# Designing a minibinder against a deazaflavin-dependent oxidoreductase

The target is a nitroreductase family deazaflavin-dependent oxidoreductase from a Chloroflexota bacterium.

Target sequence: MGVPLGPNALLTVRGRNSGLMRTNPVAVLARGGRRWVIGTFGEVNWVRNLRAAGEAVLTTGRRRESMHAVELTQAEAADFFANVVLPYVGNSAIKRWLLGLLGASDILRDPAGAATSRPVFELL

Starting binder sequence: SEKEEEIMELTLGILSSIKKKNVKEANKALKKLVKLVKDEDDFDLIQYVIMAELQKRMKDSKDSKVKKEMMDALEDASDAFEKVAKKR

The predicted pose of the binder on its target:
């Protein structure tokens, strides 16, 4: 990987109805100078807010970055899971176990299926 | 392996301590875990699992003091993970 995952990845997004800023822990994957956030738990409020706002502040450690967010299509998300996430997980027993704790083992078993329910955004 | 099992046990212990609102035990276990986990990607994913559980507990609470304590715990966990990533 070109850039390691940031510990303490927090995403701050404007609420689509309230206008209030909302902060959530997110899974960020970085590779080849590109970064993605994964809607691990599906169509939750921060996902809907990010889709509406198209921008967010990413906080990693003490660094804050204002970023644009572009949602991947299902085909692009399936490719992301198969070609970025699966290699990231590899044969690691720890990573496989942690995905199980998140209820997200379908990403490994069926990347195309996971793409239908777990949105992915690229951060620019 | 025995190391992997210890990491899993510590992670589950931290999650259990969070559910019981035992911040001191969670921090104690976190310090052990931080020293044991050397792979930065495992580190990051474990941190995400812990932070997601903390957020769930914050959302379930109506008490603003509890929410502040858990946000402080999120920040402390982040700082602890960052410091170990810098030590090699």
């Amino acid at each position: 990987m070109g850039v390691p995952l940031g510990p303490n990845a927090l995403l701050t997004v404007r609420g689509r109805n309230s206008g209030l800023m909302r902060t959530n822990p997110v899974a960020v994957l970085a590779r080849g100078g590109r970064r993605w956030v994964i809607g691990t738990f599906g169509e939750v409020n921060w996902v809907r807010n990010l889709r509406a706002a198209g921008e967010a502040v990413l906080t990693t450690g003490r660094r804050r970055e204002s970023m644009h967010a572009v949602e991947l299509t299902q085909a692009e998300a399936a490719d992301f899971f198969a070609n970025v996430v699966l290699p990231y997980v590899g044969n690691s027993a720890i990573k496989r176990w942690l995905l199980g704790l998140l209820g997200a083992s379908d990403i490994l078993r069926d990347p195309a299926g996971a793409a239908t329910s777990r949105p992915v955004f690229e951060l620019l | 392996s025995e190391k992997e099992e210890e990491i899993m046990e510590l992670t589950l212990g931290i999650l259990s301590s969070i559910k019981k609102k035992n911040v001191k035990e969670a921090n104690k276990a976190l310090k052990k875990l931080v020293k044991l986990v050397k792979d930065e990607d495992d580190f990051d994913l474990i941190q995400y699992v812990i932070m997601a559980e903390l957020q769930k507990r914050m959302k379930d609470s109506k008490d603003s003091k509890v929410k502040k304590e858990m946000m402080d715990a999120l920040e402390d966990a982040s700082d602890a993970f960052e410091k170990v990533a810098k030590k090699r």

Every structure and effect described here is predicted by computer, and none is measured.

## 1. Leu12 to Lys, Asp39 to Ser

Replacing binder Leu12 with Lys and Asp39 with Ser is expected to hurt badly. Originally, Leu12 rests against target Trp97 and Asp39 forms a salt bridge with target Lys95. The variant has no reliable binding geometry, so the loss of either interaction could be responsible.

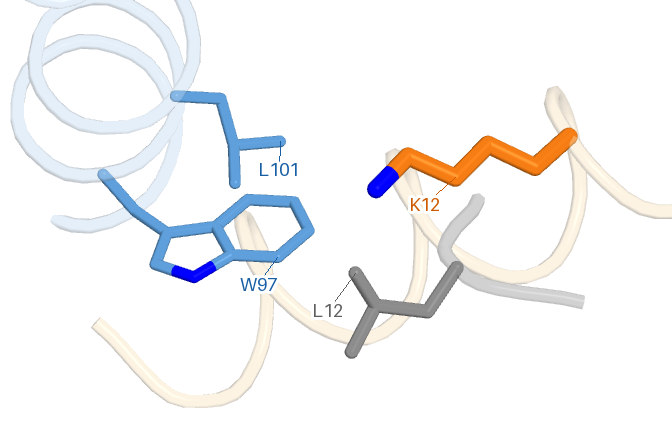
Leu12 to Lys is overlaid on the earlier pose near target Trp97 and Leu101, with the old side chain gray, the new one orange and target residues blue. Dashes in these pictures mark polar contacts in a single prediction; some don't hold up in repeat predictions, and the text doesn't count them.

## 2. Glu4 to Tyr, Ile46 to Phe

Changing binder Glu4 to Tyr and Ile46 to Phe is predicted to be harmless but brings no gain. Phe46 keeps the contact with target Leu98 and reaches Ile94, while Tyr4 only grazes Ile94, which Glu4 lay against. Binder Asp41 takes over the salt bridge to target Lys95 from Asp39. The starting design stays.

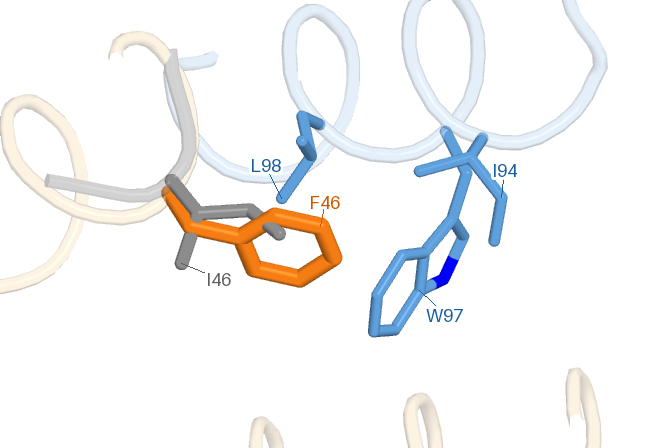
Ile46 to Phe, with target Ile94, Trp97 and Leu98.

## 3. Glu4 to Trp, Tyr48 to Ala

With Glu4 to Trp and Tyr48 to Ala, the binder severely underperforms in silico, and its placement becomes uncertain. Tyr48, in the third helix, normally contacts target Val26, Ala27, Thr40 and Leu102 and hydrogen-bonds to Thr40. A methyl group cannot fill that space, which is the likelier explanation, although bulky Trp4 may contribute.

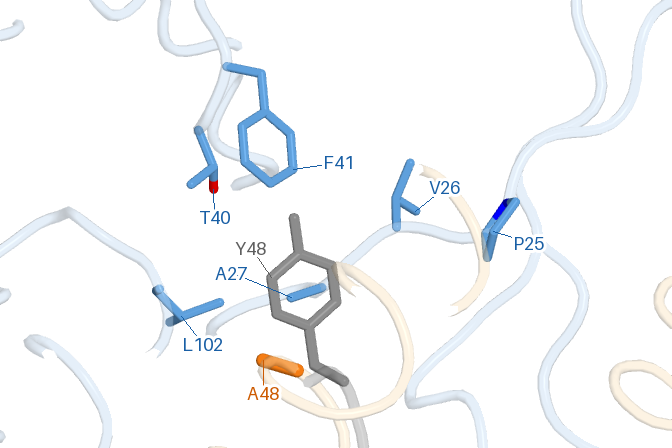
Tyr48 to Ala, with target Val26, Ala27, Thr40 and Leu102.

## 4. Ile7 to Leu, Leu45 to Gln

Ile7 to Leu together with Leu45 to Gln gives a poorer predicted binder. Leu7 still meets target Ile94. Gln45 hydrogen-bonds to target Tyr88 but gives up leucine's packing against Lys95 and Leu98, suggesting that a polar bond is a poor trade for nonpolar contact here.

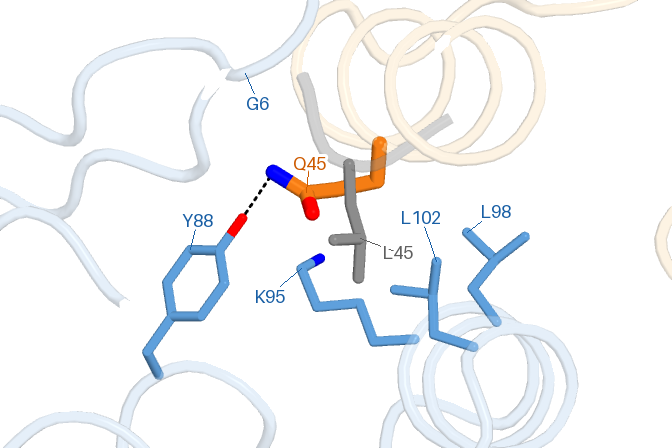
Leu45 to Gln, with target Tyr88, Lys95 and Leu98.

## 5. Ile7 to Arg, Ala52 to Tyr

The replacements Ile7 to Arg and Ala52 to Tyr are predicted to be harmful together. Tyr52 presses against target Pro25 and Phe41, which alanine hardly reaches, but Arg7 retains little of isoleucine's contact with target Ile94. Binder Asp41 also loses its hold on target Tyr88. The added aromatic contact apparently fails to compensate.

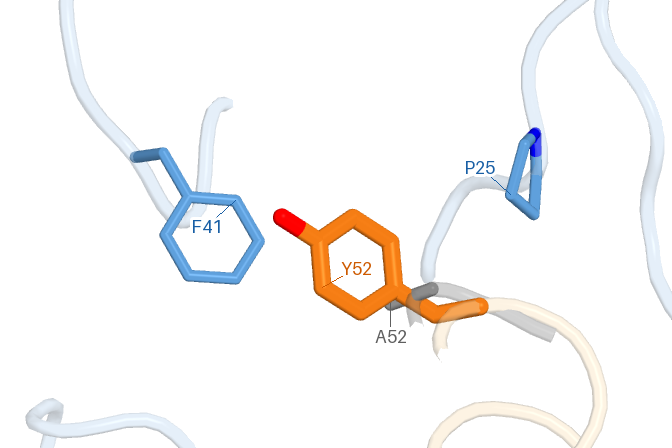
Ala52 to Tyr, with target Pro25 and Phe41.

## 6. Gln47 to Tyr, Met51 to Ile

A variant carrying Gln47 to Tyr and Met51 to Ile underperforms in silico. Tyr47 keeps target Pro7 but loses Asn8, and Ile51 keeps target Pro25 but loses Leu10. Long, flexible side chains may follow this surface better than a rigid ring or a short branch.

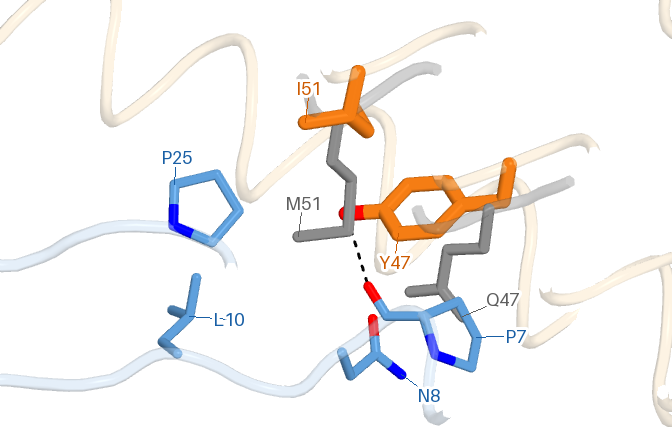
Gln47 to Tyr and Met51 to Ile, with target Pro7, Asn8, Leu10 and Pro25.

## 7. Asp42 to Arg, Gln55 to Phe

Changing binder Asp42 to Arg and Gln55 to Phe is expected to hurt greatly. Arg42 puts a positive charge beside target Lys95, where aspartate forms a salt bridge. Phe55 covers target Thr23, Asn24 and Pro25 but cannot reproduce glutamine's hydrogen bond to Asn24. Either lost polar interaction could account for the result.

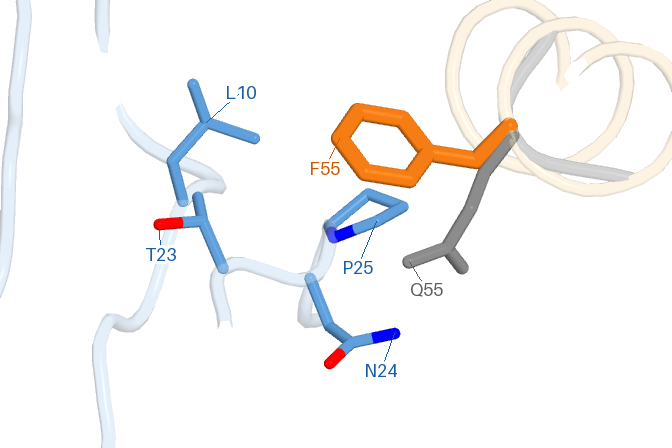
Gln55 to Phe, with target Thr23, Asn24 and Pro25.

## 8. Leu74 to Arg, Glu82 to Arg

Leu74 to Arg and Glu82 to Arg leave predicted binding about unchanged, and neither is kept. Both original residues lie in the binder's fourth helix, with little or no target contact. Arg74 merely brushes target Thr23 and Pro25, and Arg82 brushes Asn8, probably too lightly to matter.

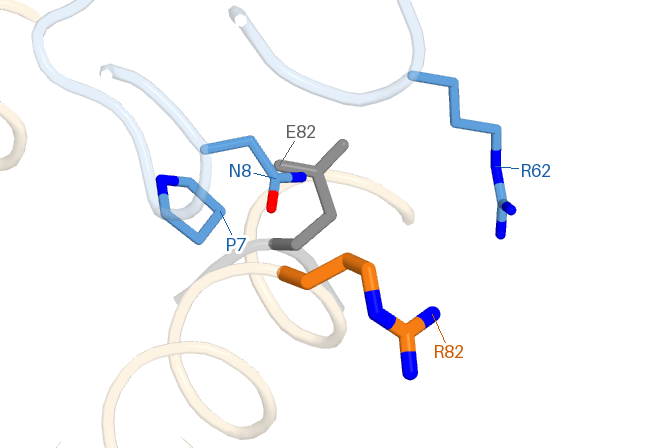
Glu82 to Arg, with the old binder overlaid on the new pose, near target Pro7, Asn8 and Arg62.

## 9. Asp39 to Ala, Ala52 to Phe

Combining Asp39 to Ala with Ala52 to Phe makes a much poorer predicted binder. Ala39 loses the salt bridge to target Lys95, while Phe52 gains packing against target Phe41. Variant 2 tolerates losing that bridge, but there binder Asp41 supplies another. Here nothing does, and the ring at 52 may also be too large.

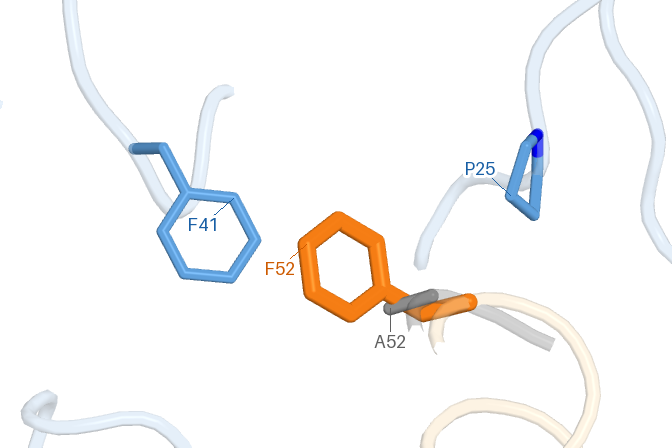
Ala52 to Phe, with target Pro25 and Phe41.

## 10. Gln55 to His, Lys56 to Glu

With Gln55 to His and Lys56 to Glu, the binder outperforms the starting design in silico. His55 preserves the hydrogen bond to target Asn24 and the contact with Pro25, as suits a ring that is also polar. Neither lysine nor glutamate at 56 has lasting target contact, so the contacts do not explain the gain. Both replacements carry forward in the best design so far.

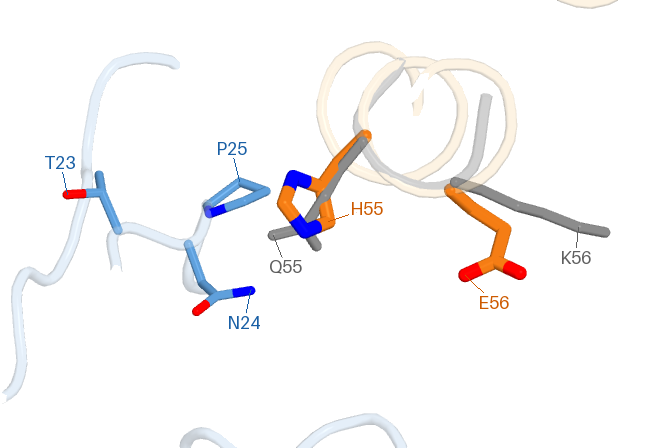
Gln55 to His and Lys56 to Glu, with target Thr23, Asn24 and Pro25.

## 11. Tyr48 to His, Ala52 to Gly

Tyr48 to His with Ala52 to Gly is predicted to be very harmful. The shorter His48 still meets target Val26 and Ala27 but loses Leu102 and the hydrogen bond to Thr40. Gly52 drops the contact that alanine now makes with target Phe41, and glycine may also weaken the helix.

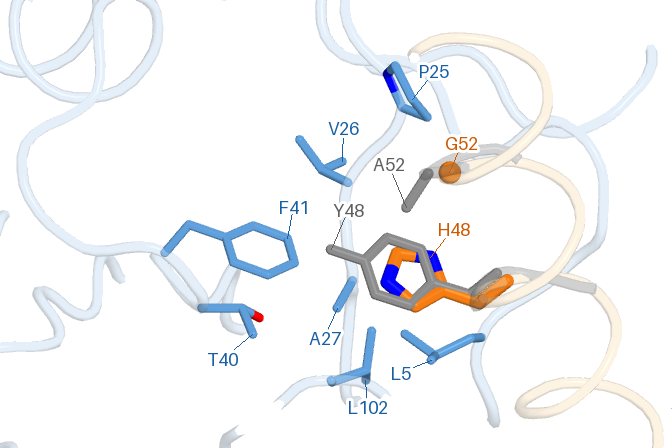
Tyr48 to His and Ala52 to Gly, with target Val26, Ala27, Thr40, Phe41 and Leu102.

## 12. Met8 to Arg, Tyr48 to Lys

Replacing binder Met8 with Arg and Tyr48 with Lys falls far below the best design so far in silico. No dependable pose emerges. Met8 ordinarily lies against target Ile94 and Trp97, so both replacements put charge at largely nonpolar sites, which may be costly.

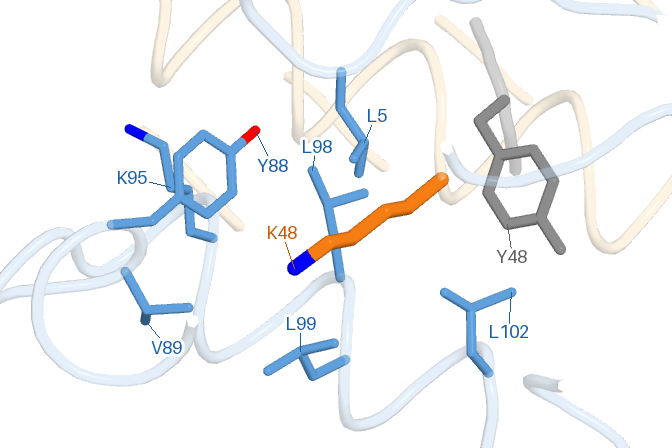
Tyr48 to Lys is overlaid on the earlier pose, with target residues including Tyr88, Leu98 and Leu102.

## 13. Asp44 to Gln, Tyr48 to Glu

Asp44 to Gln and Tyr48 to Glu yield a far poorer predicted binder. Gln44 keeps target Leu5 and adds Gly6. Glu48 retains the hydrogen bond to target Thr40 and reaches Pro7 but loses Val26, while binder His55 lets go of target Asn24 and Pro25. The Thr40 bond seems insufficient without the aromatic ring.

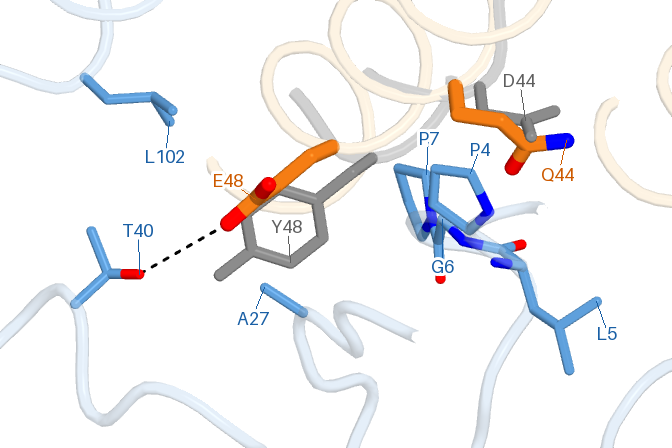
Asp44 to Gln and Tyr48 to Glu, with target Leu5, Gly6, Pro7, Ala27, Thr40 and Leu102.

## 14. Ile7 to Tyr, Tyr48 to Thr

Changing Ile7 to Tyr and Tyr48 to Thr is expected to hurt severely, and the binder cannot be placed with confidence. Threonine has a hydroxyl but probably lacks the reach to span target Val26, Thr40 and Leu102 as tyrosine does. Tyr7 may also disturb the contact with target Ile94.

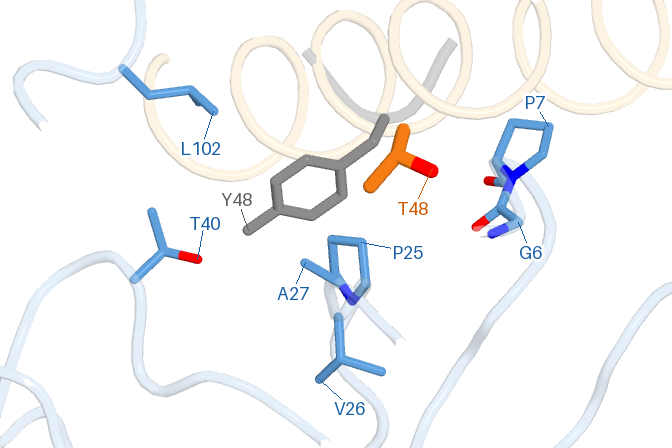
Tyr48 to Thr is overlaid on the earlier pose near target Val26, Ala27, Thr40 and Leu102.

## 15. Asp41 to Ser, Gln47 to Met

Together, Asp41 to Ser and Gln47 to Met are expected to help. Asp41 at this stage only rests against target Tyr88, whereas Ser41 adds a backbone hydrogen bond to it and a hydrogen bond to Lys95. Met47, like glutamine, contacts target Pro7, but with a less polar chain. Either could explain the gain, which comes despite the loss of binder Asp39's salt bridge. This variant becomes the best design so far.

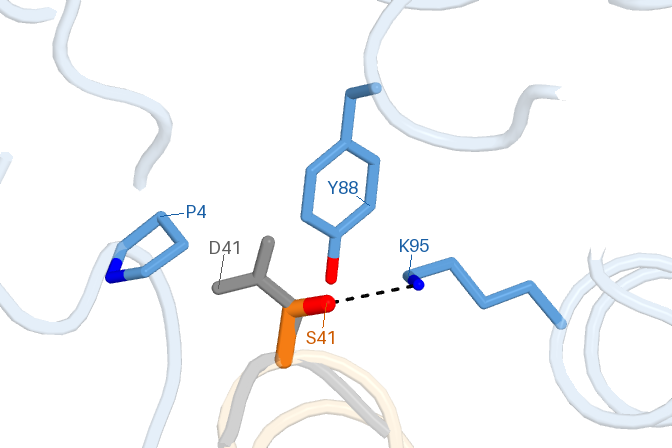
Asp41 to Ser, with target Pro4, Tyr88 and Lys95.

## 16. Met8 to Lys, Asp44 to Ala

Met8 to Lys and Asp44 to Ala are predicted to be harmless, with no advantage, and are not kept. Lys8 preserves contact with target Ile94 and Trp97, presumably through its hydrocarbon stem. Ala44 keeps target Leu5 and Gly6 and adds Pro7. This tolerance points to position 48 as the likelier problem in variants 12 and 13.

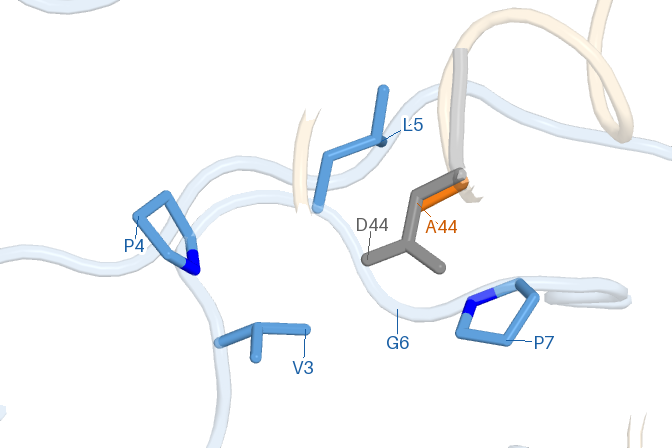
Asp44 to Ala, with target Leu5, Gly6 and Pro7.

## 17. Lys35 to Phe, Leu36 to Ala

Replacing binder Lys35 with Phe and Leu36 with Ala makes little difference in silico. These second-helix positions have no persistent target contact before or after, which fits the result. The best design so far stays.

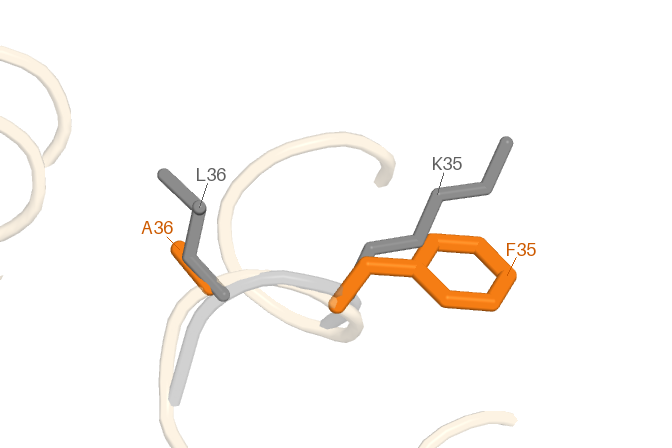
Lys35 to Phe and Leu36 to Ala, with no target residue close enough to draw.

## 18. Ser17 to Ala, Val66 to Leu

Ser17 to Ala with Val66 to Leu is neither a better nor a poorer predicted binder, and is not adopted. Neither position engages the target in either form. Binder Met51 loses its contact with target Leu10 at no evident cost.

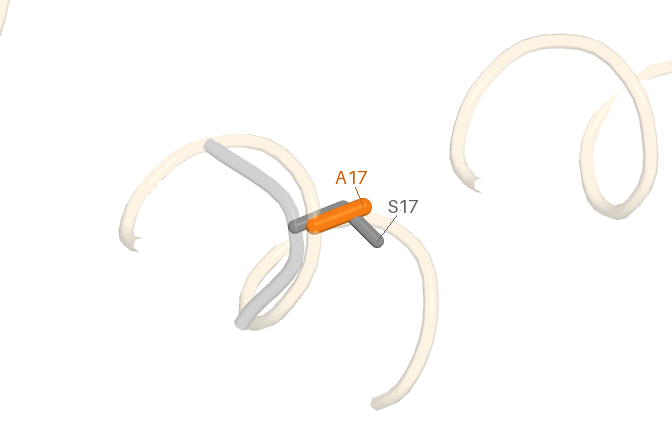
Ser17 to Ala, with no target residue close enough to draw.

## What the predictions favor

The best design overall is variant 15, carrying Ser41, Met47, His55 and Glu56. It is a far better predicted binder than the starting design, with a confidently modelled interface.

Final binder sequence: SEKEEEIMELTLGILSSIKKKNVKEANKALKKLVKLVKDESDFDLIMYVIMAELHERMKDSKDSKVKKEMMDALEDASDAFEKVAKKR

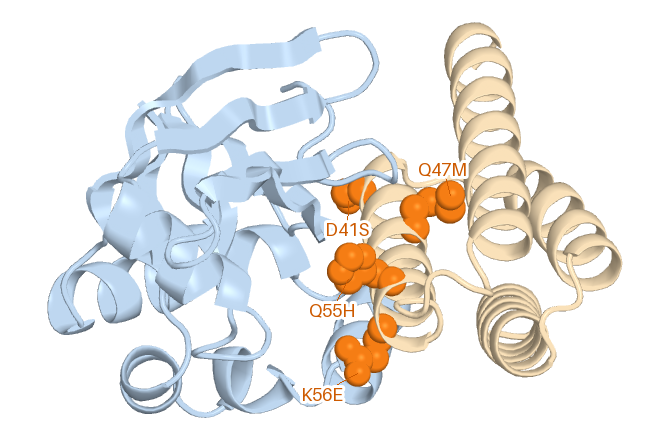
The final complex, with the target pale blue, the binder pale orange and side chains that differ from the start as orange spheres.

Because the replacements come in pairs, preferences at single positions are inferences. The binder's third helix carries most of the interface, and the clearest preference is for Tyr48, whose ring meets target Val26, Ala27 and Leu102 while its hydroxyl can bond to Thr40. Every variant lacking it fares far worse in silico.

The predictions favor nonpolar side chains at binder 45, 46 and 49 against target Leu98, flexible methionines at 47 and 51 against target Pro7 and Pro25, and a small alanine at 52 beside target Phe41. First-helix positions 7, 8, 11 and 12 supply hydrocarbon contact to target Ile94 and Trp97. Around these, the favored polar partners are binder Ser41 and Asp42 for target Lys95, and binder His55 for target Asn24.

The changes to avoid, on these predictions, are replacing Tyr48, making position 45 polar, reversing the charge at 42, putting a large ring at 52 and removing the hydrogen-bonding group at 55.